An arginine juts from a loop of the target, Immunity protein 50 from Variovorax, just beyond one of two exposed strand edges. The starting design, a 66-residue minibinder, pairs its fourth strand with that edge and its first strand with the other.

Target sequence: MNASHRILNPQALLSLYGEFPHLNDSEIIEILLKRDEPKVSLKIMTNKKPKNTPAKWPQSYDVIYLGISFIGVKKMTASSWEHANIVDQFSIRDSEDSVSVRISCKKDFSIFIDCDWISVDSLVPGTIGGP

Starting design: SLDVEADFDEEEGTLEVRIRLTDADGNVTDRVLRSSPDITAEVRVRNVLDDAGRLVPSAEIRIRPR

This is the structural model for those sequences.
Amino acid sequence: MNASHRILNPQALLSLYGEFPHLNDSEIIEILLKRDEPKVSLKIMTNKKPKNTPAKWPQSYDVIYLGISFIGVKKMTASSWEHANIVDQFSIRDSEDSVSVRISCKKDFSIFIDCDWISVDSLVPGTIGGP
Amino acid sequence: SLDVEADFDEEEGTLEVRIRLTDADGNVTDRVLRSSPDITAEVRVRNVLDDAGRLVPSAEIRIRPR
């Protein structure tokens, strides 16, 4: 994902990766829409290795689960969701008072979100198919 | 495949979600969800396992009073 001034807590990513990580080859595994905030949340499974691993993390893990929320959502489309939605590009475009997000996947799946802010909710190590 | 379109109207405080599911045979199921100020709504989209152990798209809708 590219840098944006509309990311509320950029240190959640910068402290682990030293930069905003490219999310190509990561997988989108969940979309959650909530009316009350209004909010859209994505759960993304990434294999991108961080530069700085927190001491609390296990010594071995397969992936990192990244939770990202889009706050003040005006519109969201998710087109052609399939059984495996592997990210090709994750693009963020700032405007004067909003942000547009476009995610394209290697097959036909794509997401568009028009919102006010982006929040990094969580980064959790995990094991695929794991015990 | 699954298609979702959501429009949030902040002036009215409403959410409209359109969900289209197209199965492997080309059969289409359409749903429209509209919330109101008295009703909160959540929509969760993910893949779940079917009886044959294959991952298929699922849209779970949860509606409750505020």

All structures and effects on binding here are computed, not measured. Each design is compared with the template, the best design so far, and every swap is in the binder.

## Positions 41 and 42

What does p.Ala41Val/p.Glu42Lys do on the fourth strand? It is predicted to be tolerated, with no gain, so the template stays. Valine keeps alanine's backbone hydrogen bond to target Arg35, and lysine lies against target Lys34 as glutamate does, also reaching Leu32. Binder Phe8, however, loses touch with target Val40 and Val73.

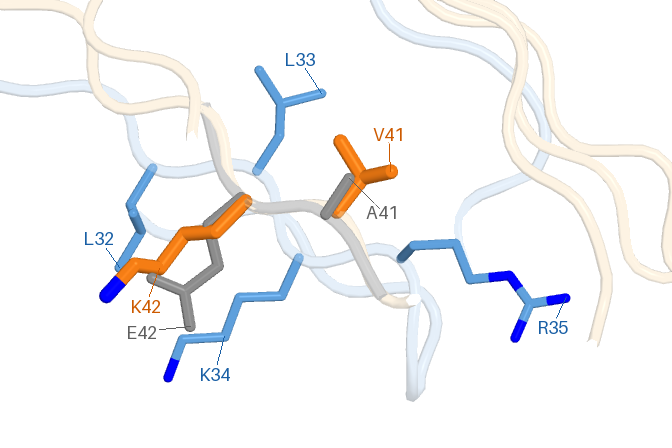
The swaps p.Ala41Val/p.Glu42Lys, old side chains gray and new ones orange, with target Leu32, Lys34 and Arg35 in blue. In every panel, a dashed line is a polar contact in that particular model; some don't hold up in repeat predictions, and the text doesn't count them.

## Positions 44 and 45

Farther along, how does p.Arg44Tyr/p.Val45Ile fare? It comes out level in the prediction and is set aside. Tyrosine gives up arginine's salt bridge to target Glu30, while the larger isoleucine adds packing against target Ile31. That, and a new salt bridge from binder Glu42 to target Lys34, may offset the loss.

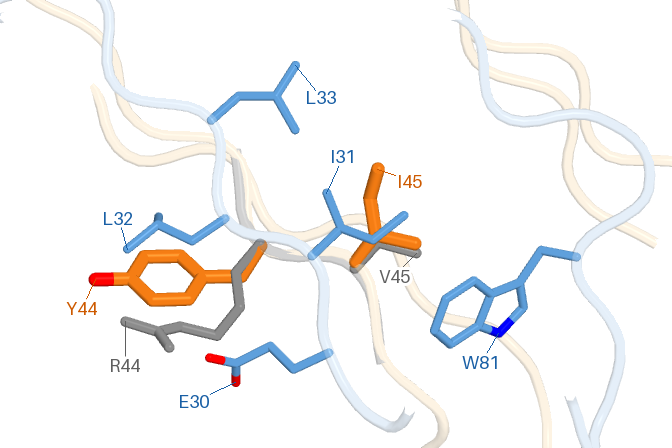
The swaps p.Arg44Tyr/p.Val45Ile beside target Glu30, Ile31 and Trp81.

## Positions 1, 2, 7 and 45

What if both pairing strands change, with p.Ser1Tyr/p.Leu2Val/p.Asp7Trp/p.Val45Tyr? The design scores far below the template. Binder Leu2 and Val45 originally rest against target Trp81 while their backbones bond to the target's edges. The altered binder cannot be placed reliably, so no new contacts explain the drop.

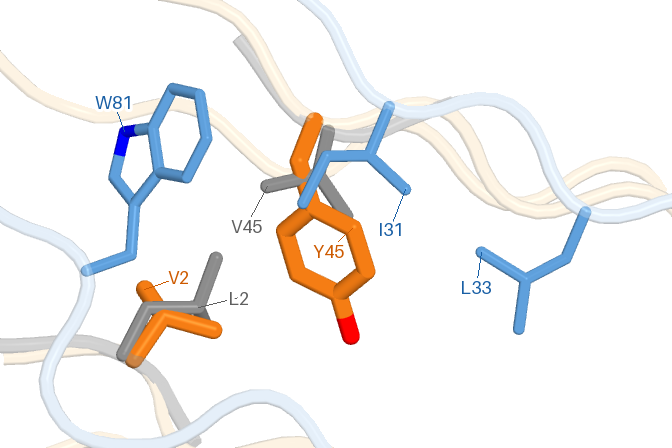
The swaps p.Leu2Val/p.Val45Tyr with target Ile31, Leu33 and Trp81.

## Positions 7, 35, 43 and 45

And p.Asp7Glu/p.Ser35Gln/p.Val43Phe/p.Val45Lys? The calculation strongly disfavors it. The binder shifts: position 43 pairs with target Ile29 instead of Leu33, and Lys45 trades valine's contacts with target Ile31 and Trp81 for a salt bridge to Glu27. The fourth strand seems to slip out of register, though no single swap can be blamed.

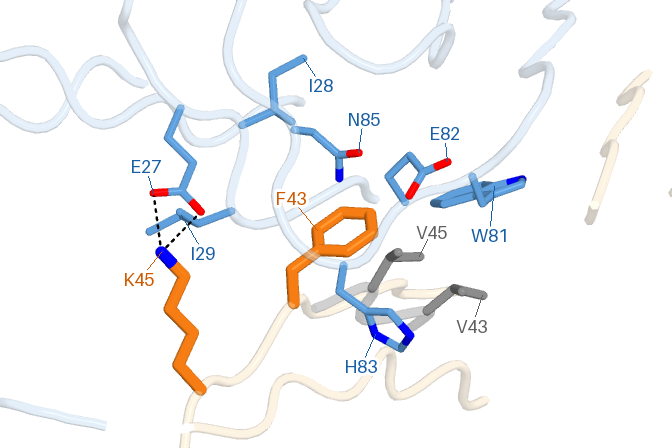
The swaps p.Val43Phe/p.Val45Lys, with the old binder overlaid on the new pose, near target Glu27, Ile29 and Trp81.

## Positions 15 and 35

What happens with p.Leu15Phe/p.Ser35Ala, on the second and third strands? This design comes out ahead in the prediction and becomes the template. Phenylalanine, like leucine, leans on target Arg35, which alanine, like serine, only grazes. The backbone of binder Ile39 gains a hydrogen bond to that arginine, perhaps a sign that the pair seats it better.

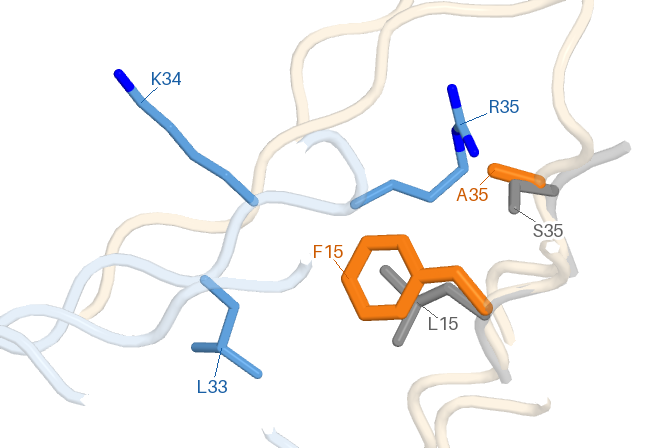
The swaps p.Leu15Phe/p.Ser35Ala beside target Leu33, Lys34 and Arg35.

## Positions 17 and 55

How about p.Val17Trp/p.Leu55Asn? It is predicted to be damaging. Where valine meets only target Leu33, tryptophan also reaches Lys34, Arg35, Val40 and Met76, and asparagine bonds to the backbone of target His83. Yet binder Gly13 and Phe15 let go of target Arg35, suggesting that the added bulk displaces useful contacts.

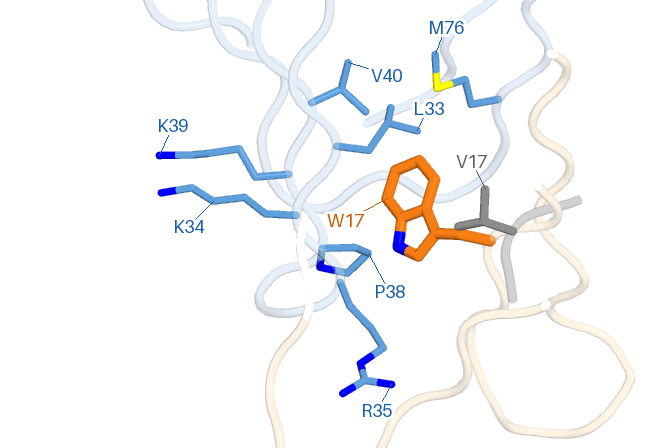
The swap p.Val17Trp among target Leu33, Arg35, Val40 and Met76.

## Positions 8 and 47

What follows from removing one ring and adding another, in p.Phe8Leu/p.Asn47Trp? The design falls far behind in the prediction. Leucine loses phenylalanine's contact with target Val73. Tryptophan lies against target Trp81, Glu82 and His83 but makes none of asparagine's hydrogen bonds to them. Either loss could matter.

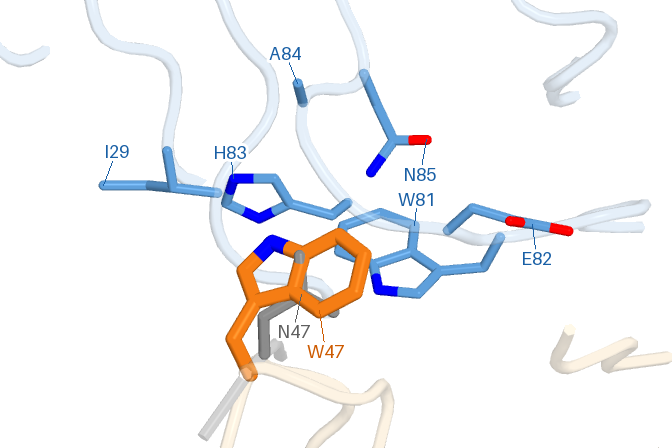
The swap p.Asn47Trp beside target Trp81, Glu82 and His83.

## Position 8

What about p.Phe8Trp alone? It is predicted to be advantageous and joins the template. Phenylalanine touches target Pro38, Val73 and Lys74; tryptophan keeps these and adds Leu33, Arg35, Val40, Lys75 and Met76. It also hydrogen-bonds to the target backbone at Lys34 and Arg35. The indole probably fills the space between the two edges better, while offering an NH that phenylalanine lacks.

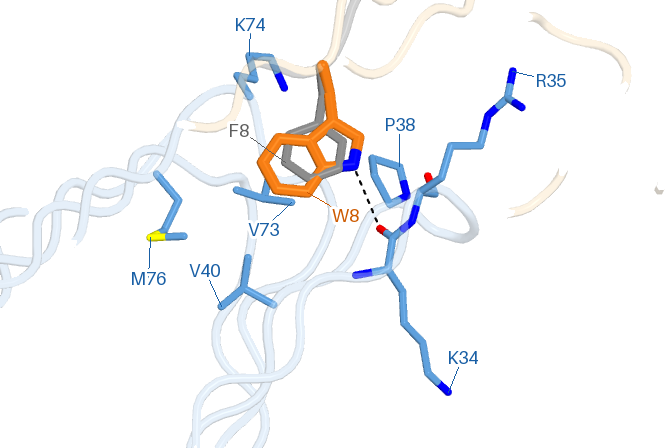
The swap p.Phe8Trp among target Lys34, Arg35, Pro38, Val40, Val73 and Met76.

## Position 10

In a nearby loop, what does p.Glu10Leu bring? It scores about level with the template and is not kept. Leucine removes a negative charge near target Asp116 and settles against Pro38, but binder Trp8 loses its bond to the backbone of target Arg35. These effects may cancel.

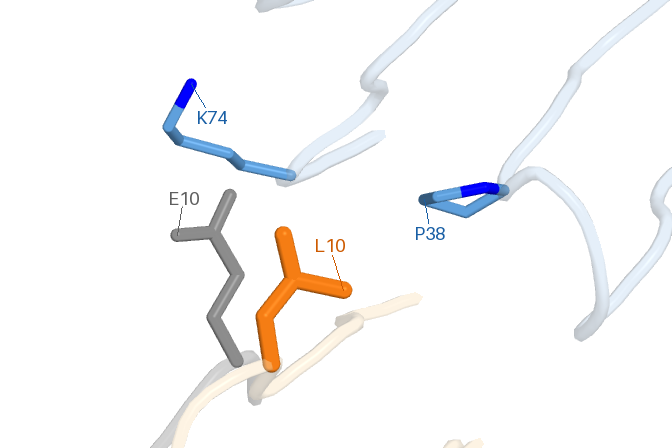
The swap p.Glu10Leu near target Pro38 and Lys74.

## Positions 1, 5, 7 and 47

Where does p.Ser1Glu/p.Glu5Arg/p.Asp7Met/p.Asn47Leu land? It scores far below the template. Arg5 still touches target Thr77 and Met7 picks up target Lys75, but Glu1 brings a like charge near target Glu82. Leucine, roughly asparagine's size, keeps the packing on target Trp81 and His83 without the hydrogen bonds. Suspicion again falls on losing Asn47, though that swap is not isolated.

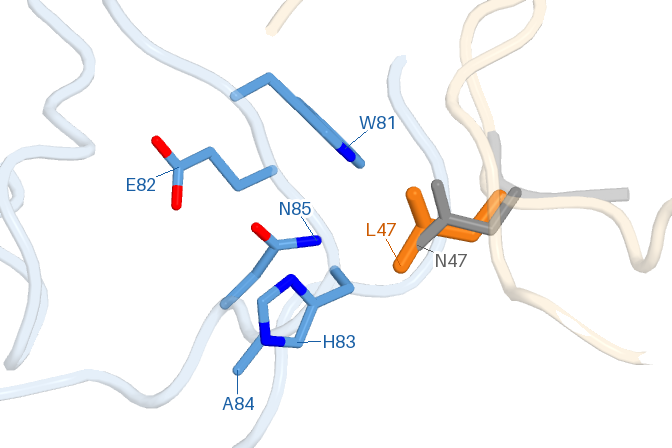
The swap p.Asn47Leu beside target Trp81, Glu82 and His83.

## Positions 10 and 36

What do two loop swaps, p.Glu10Leu/p.Ser36Asp, do together? The calculation neither favors nor disfavors them, and the template stands. Leucine again meets target Pro38. Aspartate preserves serine's hydrogen bond to target Arg35, presumably because the binder's backbone makes it.

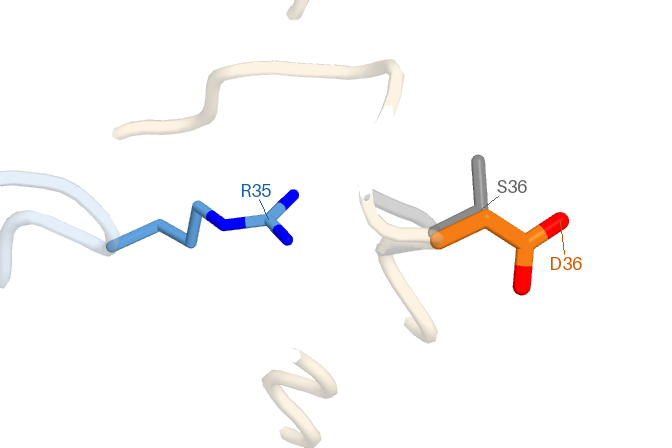
The swap p.Ser36Asp beside target Arg35.

## Position 15

What if an earlier swap is undone by p.Phe15Leu? The reversal is predicted to be tolerated, without gain, so Phe15 stays. Either side chain lies against target Arg35. With binder Trp8 present, at least, this contact does not appear to need an aromatic ring.

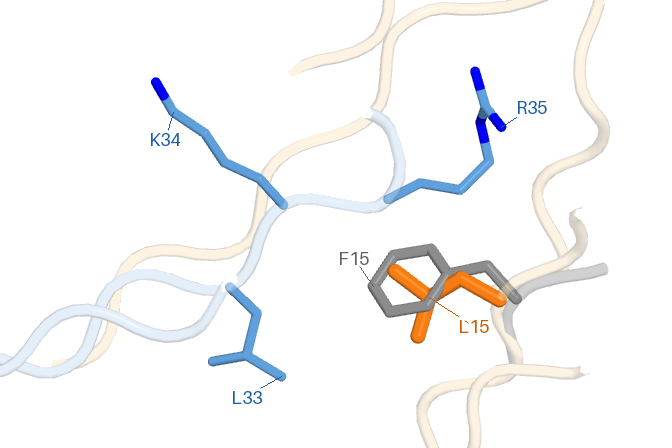
The swap p.Phe15Leu with target Leu33, Lys34 and Arg35.

## Positions 4, 7, 47 and 57

How does p.Val4Lys/p.Asp7Asn/p.Asn47Glu/p.Pro57Ala compare? It is predicted to be severely damaging. The first strand slides, pairing position 4 with target Ser80 instead of Ala78 and stripping binder Leu2 of its backbone bonds. Glu47 loses asparagine's bond to target Trp81 and sits near the like charge of Glu82. Positions 7 and 57 have little contact either way, making the new charges the likelier causes.

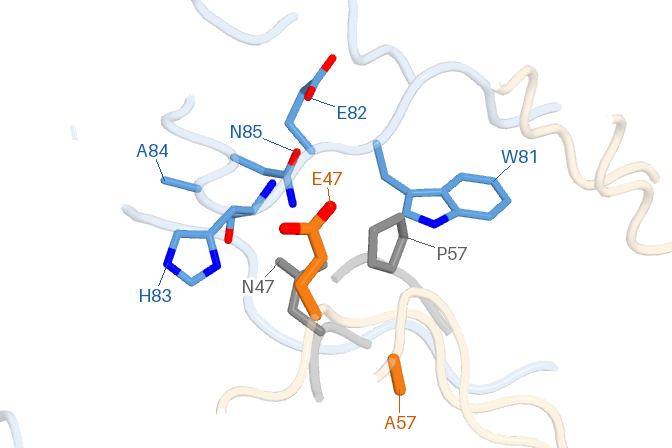
The swaps p.Asn47Glu/p.Pro57Ala near target Trp81, Glu82 and His83.

## Position 41

What is the effect of p.Ala41Arg? The calculation disfavors it. The backbone bond to target Arg35 survives, but binder Trp8 and Ile39 lose their hydrogen bonds to that residue, as does Thr40 to target Asp36. Since valine is tolerated here in an earlier pair, arginine's length or charge may be what unsettles its neighbors.

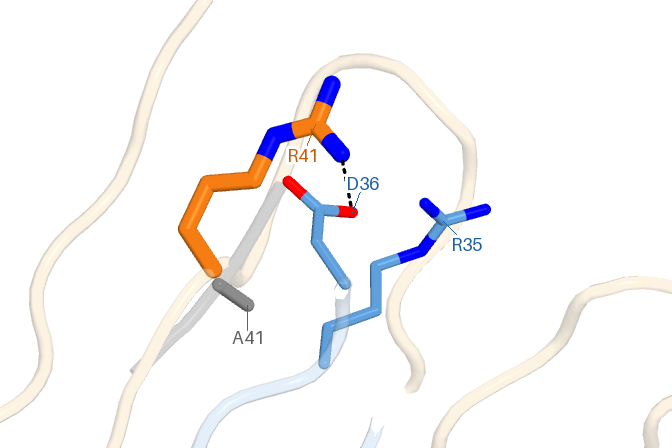
The swap p.Ala41Arg beside target Arg35 and Asp36.

## Positions 8, 36, 43 and 55

What would you expect from p.Trp8Tyr/p.Ser36Asp/p.Val43Phe/p.Leu55Ser? It comes out behind in the prediction. Of tryptophan's partners, tyrosine retains only target Lys74. Phe43 keeps the backbone bond to target Leu33 but loses valine's packing, and position 36 loses its bond to target Arg35. The lost packing plausibly outweighs a new bond from Ser55 to target His83.

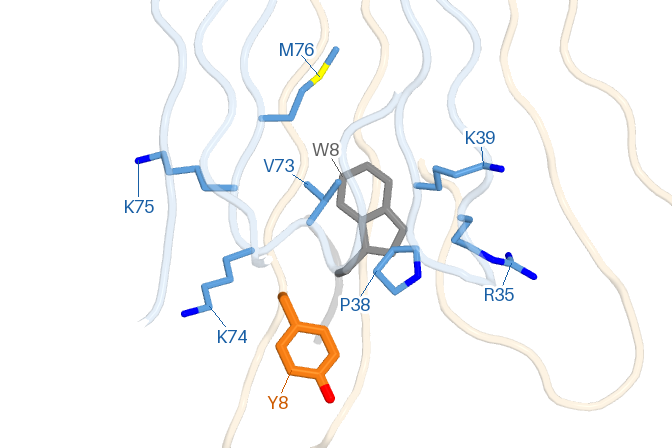
The swap p.Trp8Tyr among target Arg35, Pro38, Val73, Lys74 and Met76.

## Positions 24, 37, 39 and 40

And from p.Ala24Glu/p.Pro37Ala/p.Ile39Gln/p.Thr40His? This design scores above the template and replaces it. Where proline only brushes target Arg35, alanine's backbone bonds to it, perhaps because the loop is freer. Gln39 and His40 maintain their predecessors' bonds to target Arg35 and Asp36 respectively, and Glu24 makes no lasting contact. The credit belongs to the set.

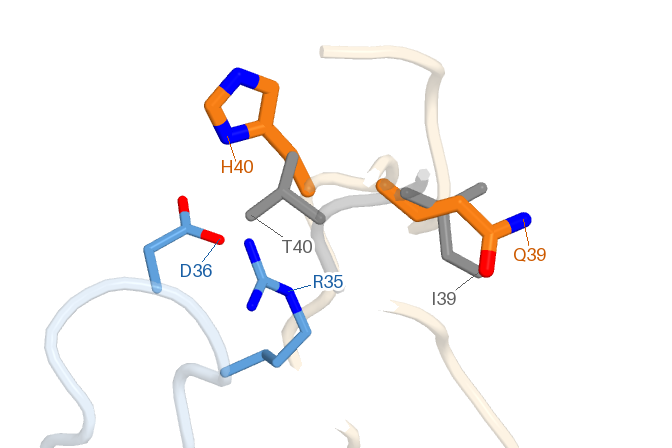
The swaps p.Ile39Gln/p.Thr40His beside target Arg35 and Asp36.

## Positions 30 and 36

How does the new template take p.Asp30Phe/p.Ser36Asp? The pair comes out even in the prediction and is left out. Neither residue at position 30 engages the target consistently, and position 36 keeps its backbone bond to target Arg35.

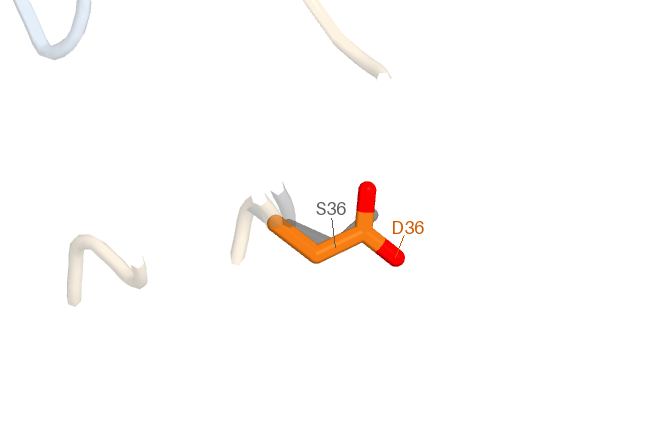
The swap p.Ser36Asp, with no target residue near enough to be drawn.

## Position 36

What does p.Ser36Asp do by itself? It is predicted to be tolerated but no better, so serine remains. Although an acid might be expected to attract target Arg35, the same backbone bond persists and no salt bridge appears.

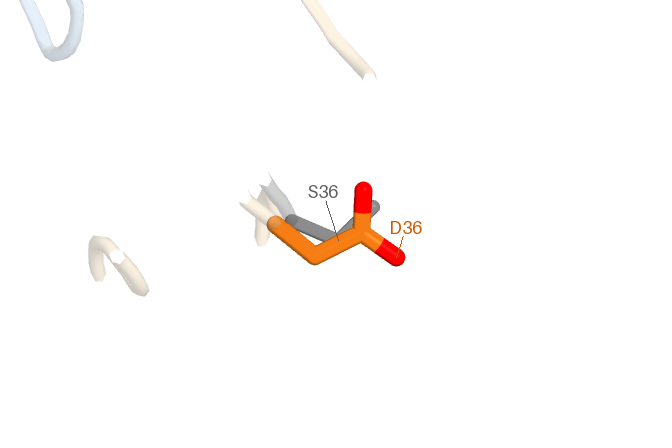
The lone swap p.Ser36Asp, with no target residue within drawing range.

## What the target asks for

The best design, far ahead of the start in the prediction, carries p.Phe8Trp/p.Leu15Phe/p.Ala24Glu/p.Ser35Ala/p.Pro37Ala/p.Ile39Gln/p.Thr40His.

Its sequence: SLDVEADWDEEEGTFEVRIRLTDEDGNVTDRVLRASADQHAEVRVRNVLDDAGRLVPSAEIRIRPR

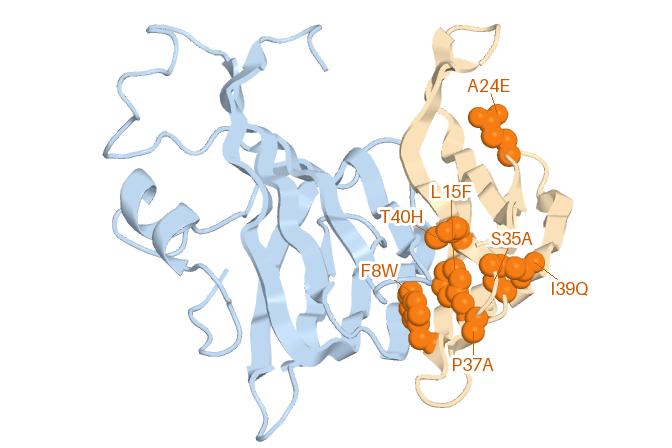
The whole final complex, target pale blue and binder pale orange, with side chains that differ from the start as orange spheres.

The predictions favor a binder that pairs in register with both target edges, through the backbones of positions 2, 4, 6 and 8 on one side and 41, 43 and 45 on the other. Between the edges they favor tryptophan at 8, the only gain traced to a single swap. Modest hydrophobic side chains suit the pairing strands: valine at 4 and 43, valine or isoleucine at 45, alanine or valine at 41.

Target Arg35 appears best held by phenylalanine or leucine at binder position 15 and by backbone hydrogen bonds from 13, 36, 37 and 39, with histidine or threonine at 40 bonding to target Asp36. Binder Asn47 seems worth keeping for its bonds to target Trp81, Glu82 and His83, since every design replacing it falls far behind, though always with other swaps.

The predictions argue against arginine at 41. Less certainly, because these swaps come in groups, they also disfavor lysine at 4, leucine or tyrosine at 8, tryptophan at 17, phenylalanine at 43, and lysine or tyrosine at 45.